Q: The target is a bacterial TIGR01741 family protein: MLKSKKKLNYRGDNMTFEEKLSEMYNKIANEIVGMIPVEWEKVYTIAYVNDRGGEVVFNYTKPGSDELNYYMNISRDYNVSEEIFDDLWMELYRSFKKLRNIFKEEGHEPWTSCEFDFTNEGKLKVSFDYID

The starting minibinder is: MKIILIGSKEQQAEAIMRFIAVIASMAGNQELAKKILKGKVTLEELEKEEEKILEANPTEQAKEFYEQAKEILKQ

This is the structural model for those sequences.
């Protein structure tokens, strides 16, 4: 009797919600890493995203210091063209928007803000808020 | 201090190339930076700018990521 090949279509072809989140966390962290052209120790990020747009800001610390360095100063301080830096920021924003869309696609309430903090050792802390 | 990239090898390769695009911009080569971000740069094009890229960001991190970028493009 000929057996349907449907089993290969359902066994593991789709990622779980948690796996989709983990993939996006890795992507977002690496995108921020690529935007910081100097040594850093910790990154503190907050993203505000809704259906019409959003805002993503991050600060980083240099090794051995707790001083926060604002991401918008990178272009000026390290001579990265504004066009290139803006392109990188737009990709980061789209990644946070995709992260929010994963919540919607999986039937979860989409968050309105995301705290996304990590270290140069790869330790990551992500939390979501539903204000608004 | 060495930055640890996480995730799949493909995700790490994307991060490395983005970092090199930033360095190319720092070196004043915006056309190369754009080409890198579009995934259209060749190994030859990157190597042609090696000296300027490494001078623009003479950190250990940049040197390591540059060598990895060359390996990525050798595929």
């Amino acid at each position: 009797m000929l057996k349907s090949k449907k089993k290969l279509n359902y066994r593991g072809d789709n990622m779980t919600f948690e796996e989709k989140l983990s993939e996006m966390y890795n992507k977002i962290a690496n995108e921020i890493v690529g935007m910081i052209p100097v040594e850093w120790e910790k990154v503190y990020t907050i993203a505000y995203v809704n259906d019409r747009g959003g805002e993503v800001v991050f600060n980083y610390t240099k090794p051995g210091s707790d001083e926060l360095n604002y991401y918008m100063n990178i272009s000026r301080d390290y001579n990265v063209s504004e066009e290139i830096f803006d392109d990188l920021w737009m990709e980061l924003y789209r990644s946070f928007k995709k992260l929010r869309n994963i919540f919607k696609e999986e039937g979860h309430e989409p968050w309105t803000s995301c705290e996304f903090d990590f270290t140069n050792e790869g330790k990551l802390k992500v939390s979501f808020d539903y204000i608004d | 201090m060495k930055i640890i990239l996480i995730g799949s090898k493909e995700q790490q390769a994307e991060a490395i190339m983005r970092f090199i695009a930033v360095i190319a911009s720092m070196a004043g080569n915006q056309e190369l930076a754009k080409k890198i971000l579009k995934g259209k740069v060749t190994l030859e094009e990157l190597e042609k700018e090696e000296e300027k890229i490494l001078e623009a960001n003479p950190t250990e991190q940049a040197k390591e990521f540059y060598e990895q970028a060359k390996e990525i493009l050798k595929q």

A: All structures and binding outcomes discussed here are computed predictions, not measurements.

Q: Binder F19, in helix 1, rests against target G34. What does F19W do?

A: Predicted binding is essentially unchanged, so the starting design stays. The tryptophan keeps target G34, reaches P37 and hydrogen-bonds to the I36 backbone, while binder M1 and M26 pick up target E39 and Y78, respectively. There seems to be room for a larger ring, but the added contacts bring no clear benefit.

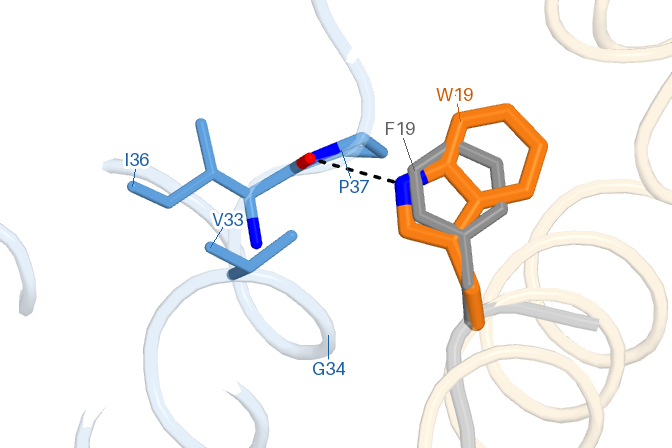
F19W is shown with the old side chain in gray, the new one in orange, and target V33, G34, I36 and P37 in blue. Dashes in these pictures mark polar contacts in a single prediction; the discussion ignores those that don't recur across predictions.

Q: Binder Q11, also in helix 1, hydrogen-bonds to the backbone of target E23. How does Q11E fare?

A: It is predicted to weaken binding and is dropped. The hydrogen bond disappears, although binder M26 gains target Y78. Glutamate lacks glutamine's amide donor, and its negative charge probably repels target E23.

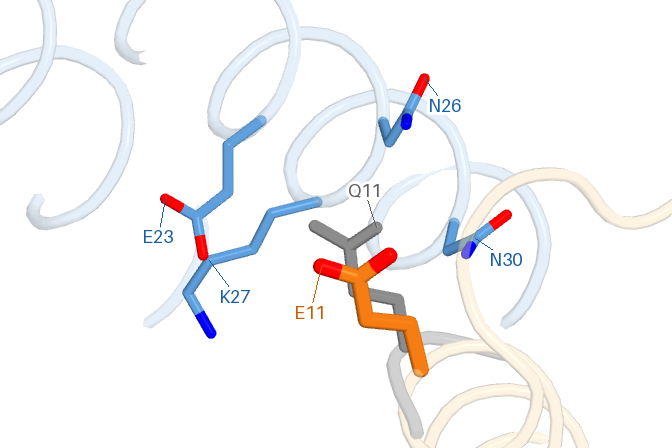
Q11E appears beside target E23, N26, K27 and N30.

Q: What about S25Y? This helix 1 serine hydrogen-bonds to the backbone of target S81 and touches I84.

A: The predicted loss is large, and the mutant cannot be placed reliably on the target. Serine probably suits a close approach to the target backbone that leaves no space for an aromatic ring.

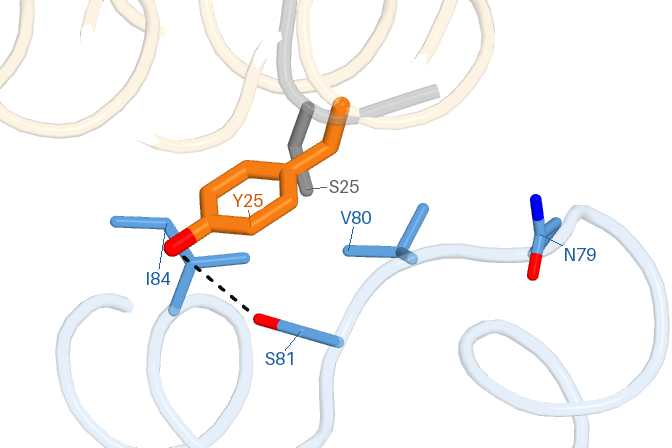
S25Y is drawn with target N79, V80, S81 and I84.

Q: In helix 2, binder A33 also touches target I84. What happens with A33L?

A: It is computed to be strongly unfavorable, with no dependable bound arrangement. Alanine's methyl group may already fill the gap, so leucine would push the helix away.

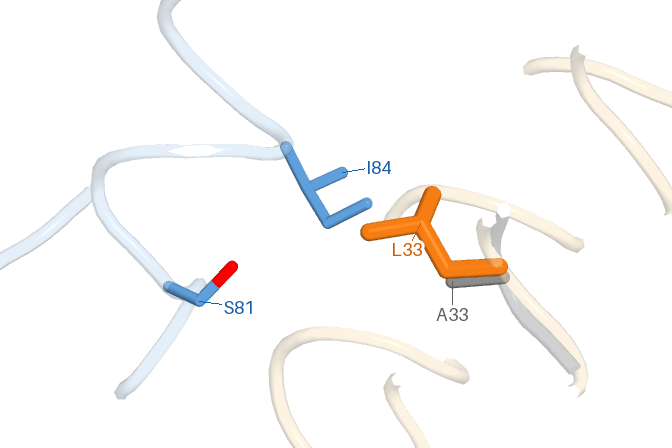
A33L is overlaid on the earlier design's pose, near target S81 and I84.

Q: Binder M26, in helix 1, lies against target P37. What does M26Y give?

A: This mutant is predicted to bind far more weakly, and its position on the target is uncertain. Aromatic rings often stack well on proline, but this site may need methionine's slim, flexible chain.

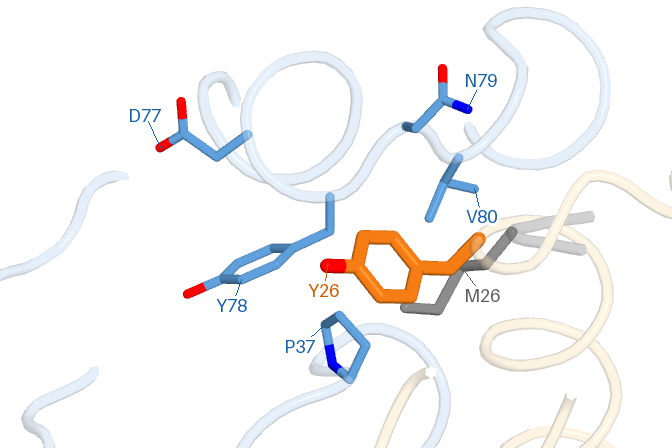
M26Y is shown among target P37, D77, Y78, N79 and V80.

Q: And M26W, at that same contact with target P37?

A: It too brings a large predicted loss and no trustworthy pose. Both rings fare badly, which suggests limited room for rigid bulk. Methionine stays.

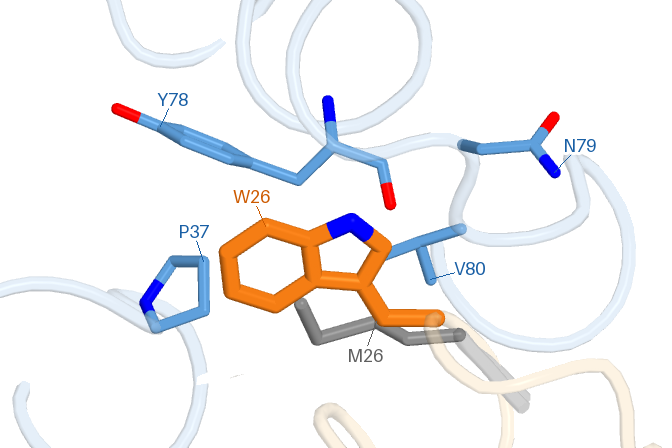
M26W appears with target P37, Y78, N79 and V80.

Q: Binder N57, in a loop, hydrogen-bonds to the backbone of target P37. What is the effect of N57L?

A: It is predicted to weaken binding greatly. Leucine finds no lasting contact with the target, though binder T59 now touches target E39. Leucine is close to asparagine in size but has no side-chain donor, so the missing hydrogen bond is the likely cause.

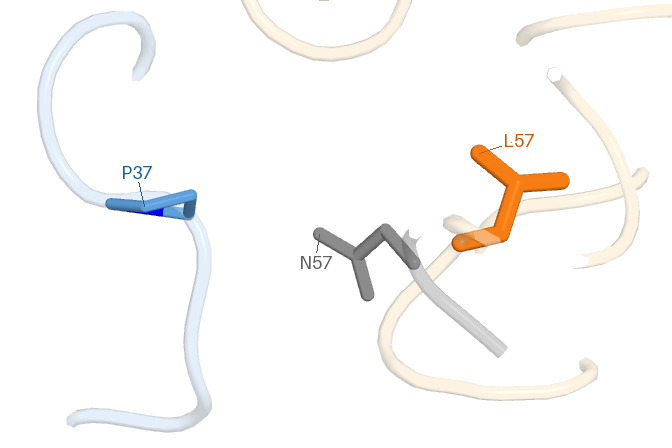
N57L is drawn next to target P37.

Q: Another loop residue, binder I6, leans on target N26 and makes a backbone hydrogen bond to N30. How about I6D?

A: The mutation is computed to be unfavorable. Aspartate only grazes target N26, and the bond to N30 is gone. Isoleucine's nonpolar bulk may hold the loop where that bond can form.

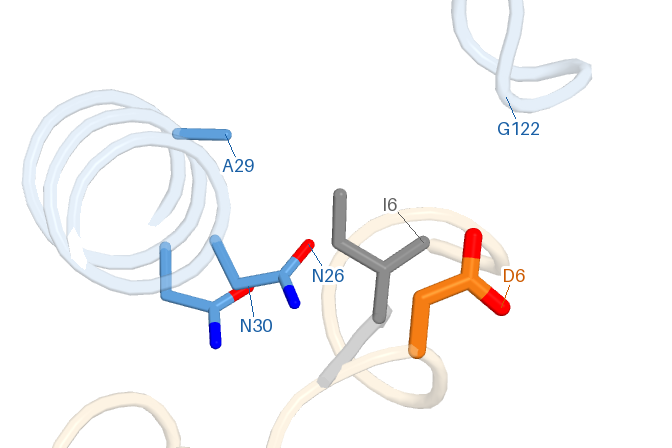
I6D is shown with target N26, A29, N30 and G122.

Q: Binder R18, in helix 1, forms salt bridges with target E31 and E91, packs against E31 and L88, and sits near the similarly charged K27. What does R18Y do?

A: Weaker binding is predicted, so it is set aside. Tyrosine keeps the packing but loses both salt bridges. Binder E14 comes close to the like charge of target E31, while binder S25 and M26 gain target V80 and Y78, respectively. Either the altered charge balance or the rigid ring could be responsible.

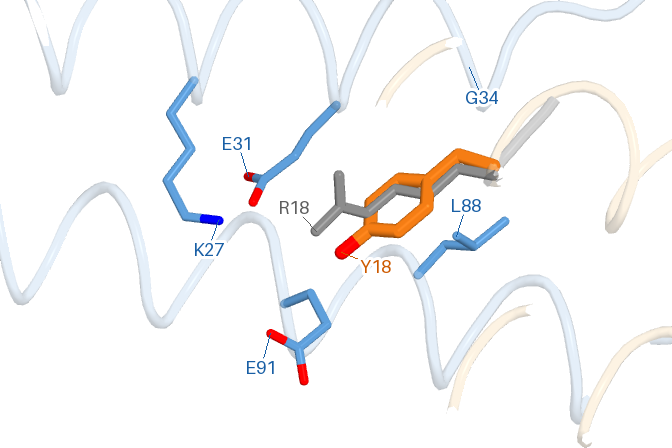
R18Y appears among target K27, E31, G34, L88 and E91.

Q: Binder I3, in the N-terminal loop, nestles against target V33 and W40. What comes of I3M?

A: Predicted binding stays about level, and the mutation is not kept. Methionine leaves both partners and just brushes target N120, while binder M26 gains target Y78. The original packing may contribute only modestly.

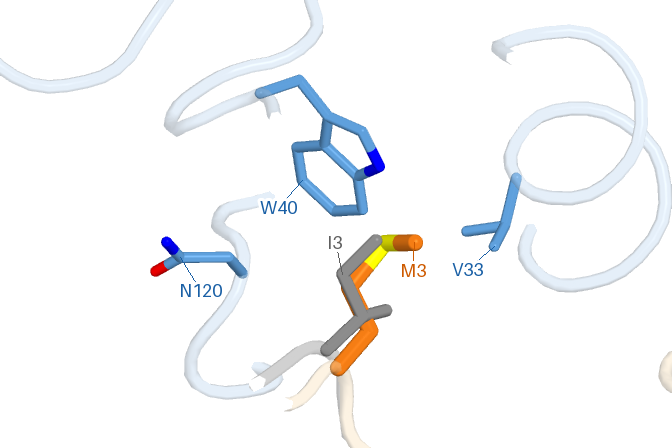
I3M is drawn with target V33, W40 and N120.

Q: In helix 2, binder K34 forms a salt bridge with target E83. How does K34L compare?

A: It gives a predicted loss, leaving the starting sequence as the best design so far. Leucine trades the salt bridge for contact with target I84. A positive charge seems more useful beside this acidic residue than extra nonpolar packing.

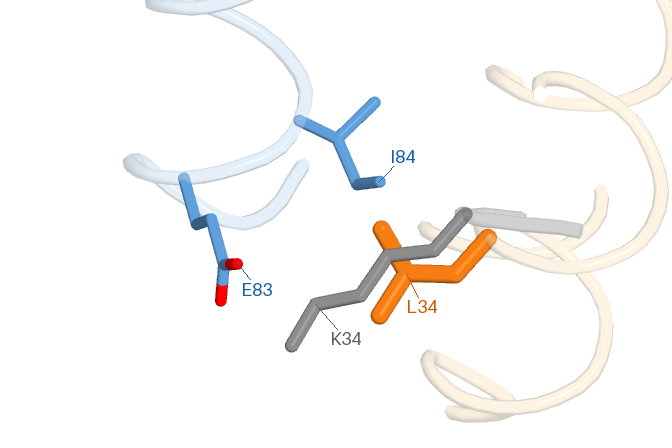
K34L is shown beside target E83 and I84.

Q: Binder Q61, in helix 4, has no consistent contact with the target. What about Q61L?

A: This mutant is predicted to bind much more tightly and becomes the best design so far. Leucine settles against target V38 and E39. Elsewhere, binder I6 reaches target G122, binder Q11 makes a backbone hydrogen bond to target N30, and binder R18 meets target G34. Leucine probably extends the interface by covering the valine and the nonpolar stem of the glutamate, which may also seat the rest of the binder better.

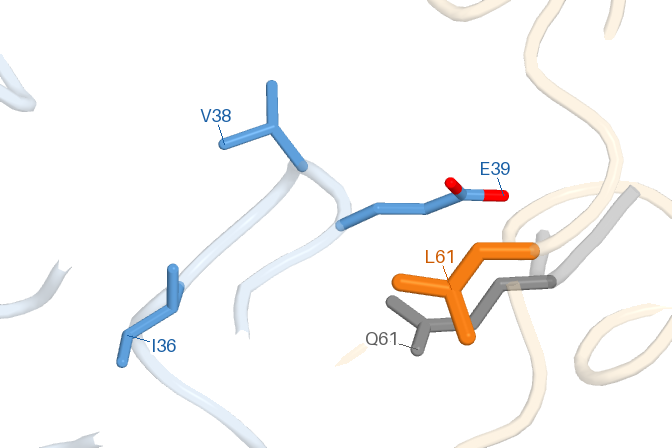
Q61L appears with target I36, V38 and E39.

Q: With Q61L carried forward, what does N57S do at the loop position that bonds to target P37's backbone?

A: It is computed to be highly unfavorable. Serine holds no stable target contact, and binder I6, L61 and F65 lose target G122, V38 and V33, respectively. Serine can donate a hydrogen bond but is probably too short here. Together with N57L, this suggests that both asparagine's reach and its polarity matter.

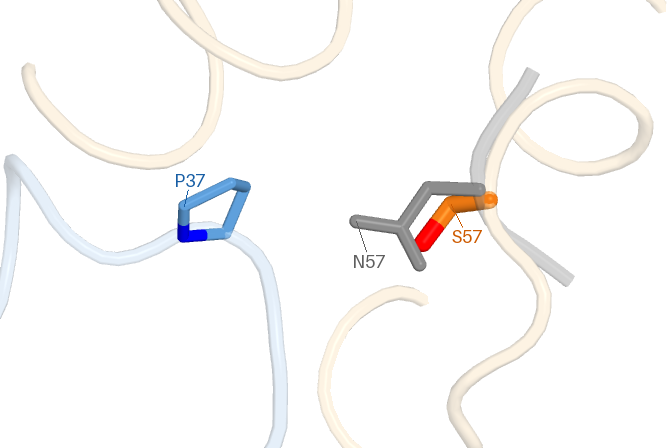
N57S is drawn beside target P37.

Q: Binder V22, in helix 1, sits against target P37 and V80. How does V22F turn out?

A: Binding is predicted to weaken sharply, and no convincing bound pose emerges. Compact valine likely fits a space too small for a phenyl ring, and it is retained.

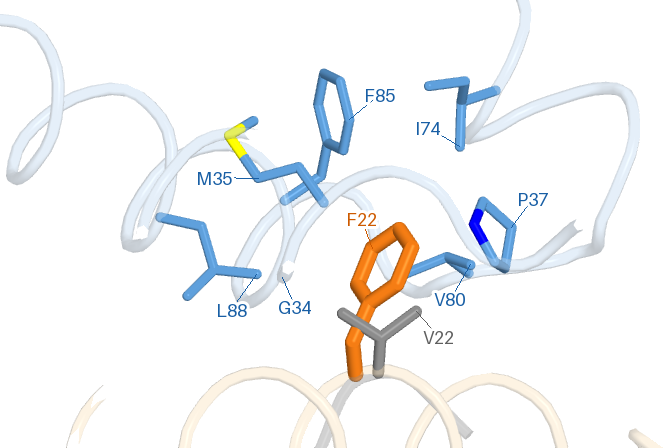
V22F is shown among target G34, M35, P37, I74, V80, F85 and L88.

Q: Binder F65, in helix 4, touches target V33. What follows from F65L?

A: A large loss is predicted, so phenylalanine stays. Leucine makes no persistent target contact. Binder I3 gains target V33, but binder L5 loses it, and the hydrogen bonds from binder I4 and R18 to the backbones of target N120 and E31 disappear. The ring may both reach the target and brace the binder's N-terminal loop.

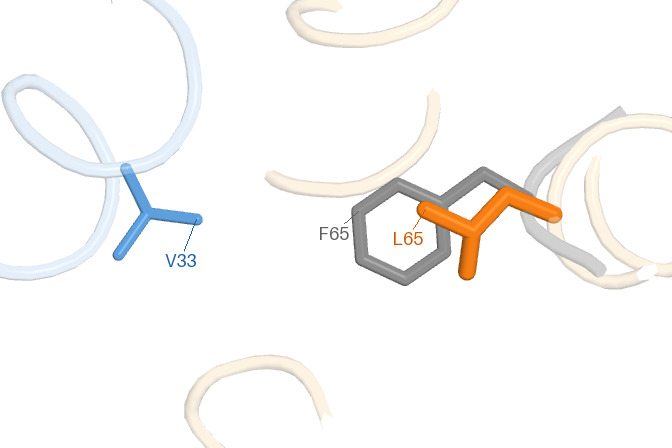
F65L appears next to target V33.

Q: In the best design so far, binder R18 hydrogen-bonds to the backbones of target E31 and L88, packs against those residues and G34, and forms a salt bridge with E91. What does R18N do?

A: It is predicted to strengthen binding and is kept alongside Q61L. Asparagine retains only the packing against target G34 and L88. Binder I6 and A15 gain target A29 and V33, respectively, while binder Q11 loses its backbone bond to target N30.

The contacts alone don't explain the gain. Tyrosine and asparagine both remove the charge, so their opposite outcomes may reflect size, with the smaller residue letting helix 1 settle closer. The comparison is imperfect, because only the asparagine mutant includes Q61L.

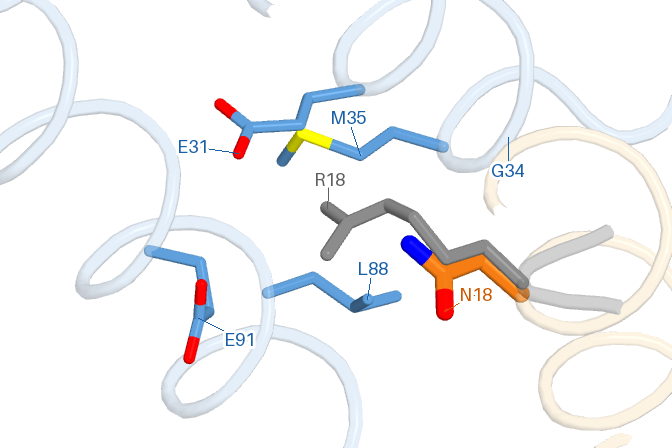
R18N is drawn with target E31, G34, M35, L88 and E91.

Q: Which design is best overall?

A: The Q61L/R18N mutant, which has a confidently modelled interface and is predicted to bind far more tightly than the start: MKIILIGSKEQQAEAIMNFIAVIASMAGNQELAKKILKGKVTLEELEKEEEKILEANPTELAKEFYEQAKEILKQ

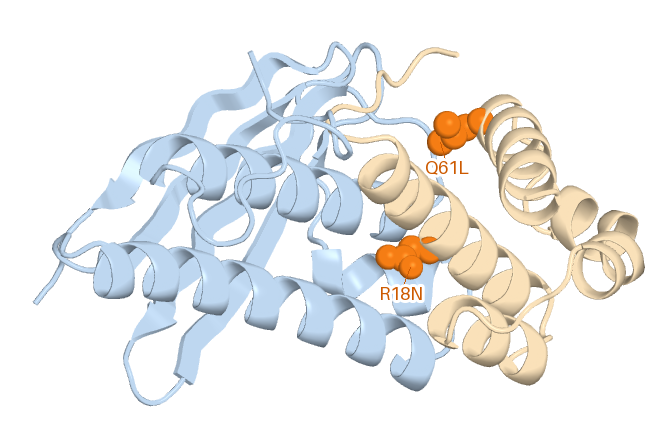
The whole final complex shows the target in pale blue and the binder in pale orange, with binder N18 and L61 as orange spheres.

Q: What does this target want from a binder?

A: The predictions favor nonpolar coverage of the target from V33 to E39, with leucine at binder position 61, phenylalanine at 65, compact valine at 22 and flexible methionine at 26. They also favor isoleucine at binder position 6 against target N26, small residues at binder positions 25 and 33 beside target I84, and asparagine at binder position 18.

The favored polar contacts are hydrogen bonds from binder N57, S25 and Q11 to the backbones of target P37, S81 and E23, respectively, plus the salt bridge from binder K34 to target E83. Binder positions 3 and 19 appear more tolerant, accepting methionine and tryptophan, respectively.

On the binder, the predictions argue against aromatic rings at 18, 22, 25 and 26, extra bulk at 33, acidic residues at 6 and 11, removing the charge at 34, shrinking F65, and replacing N57 with a shorter or nonpolar side chain.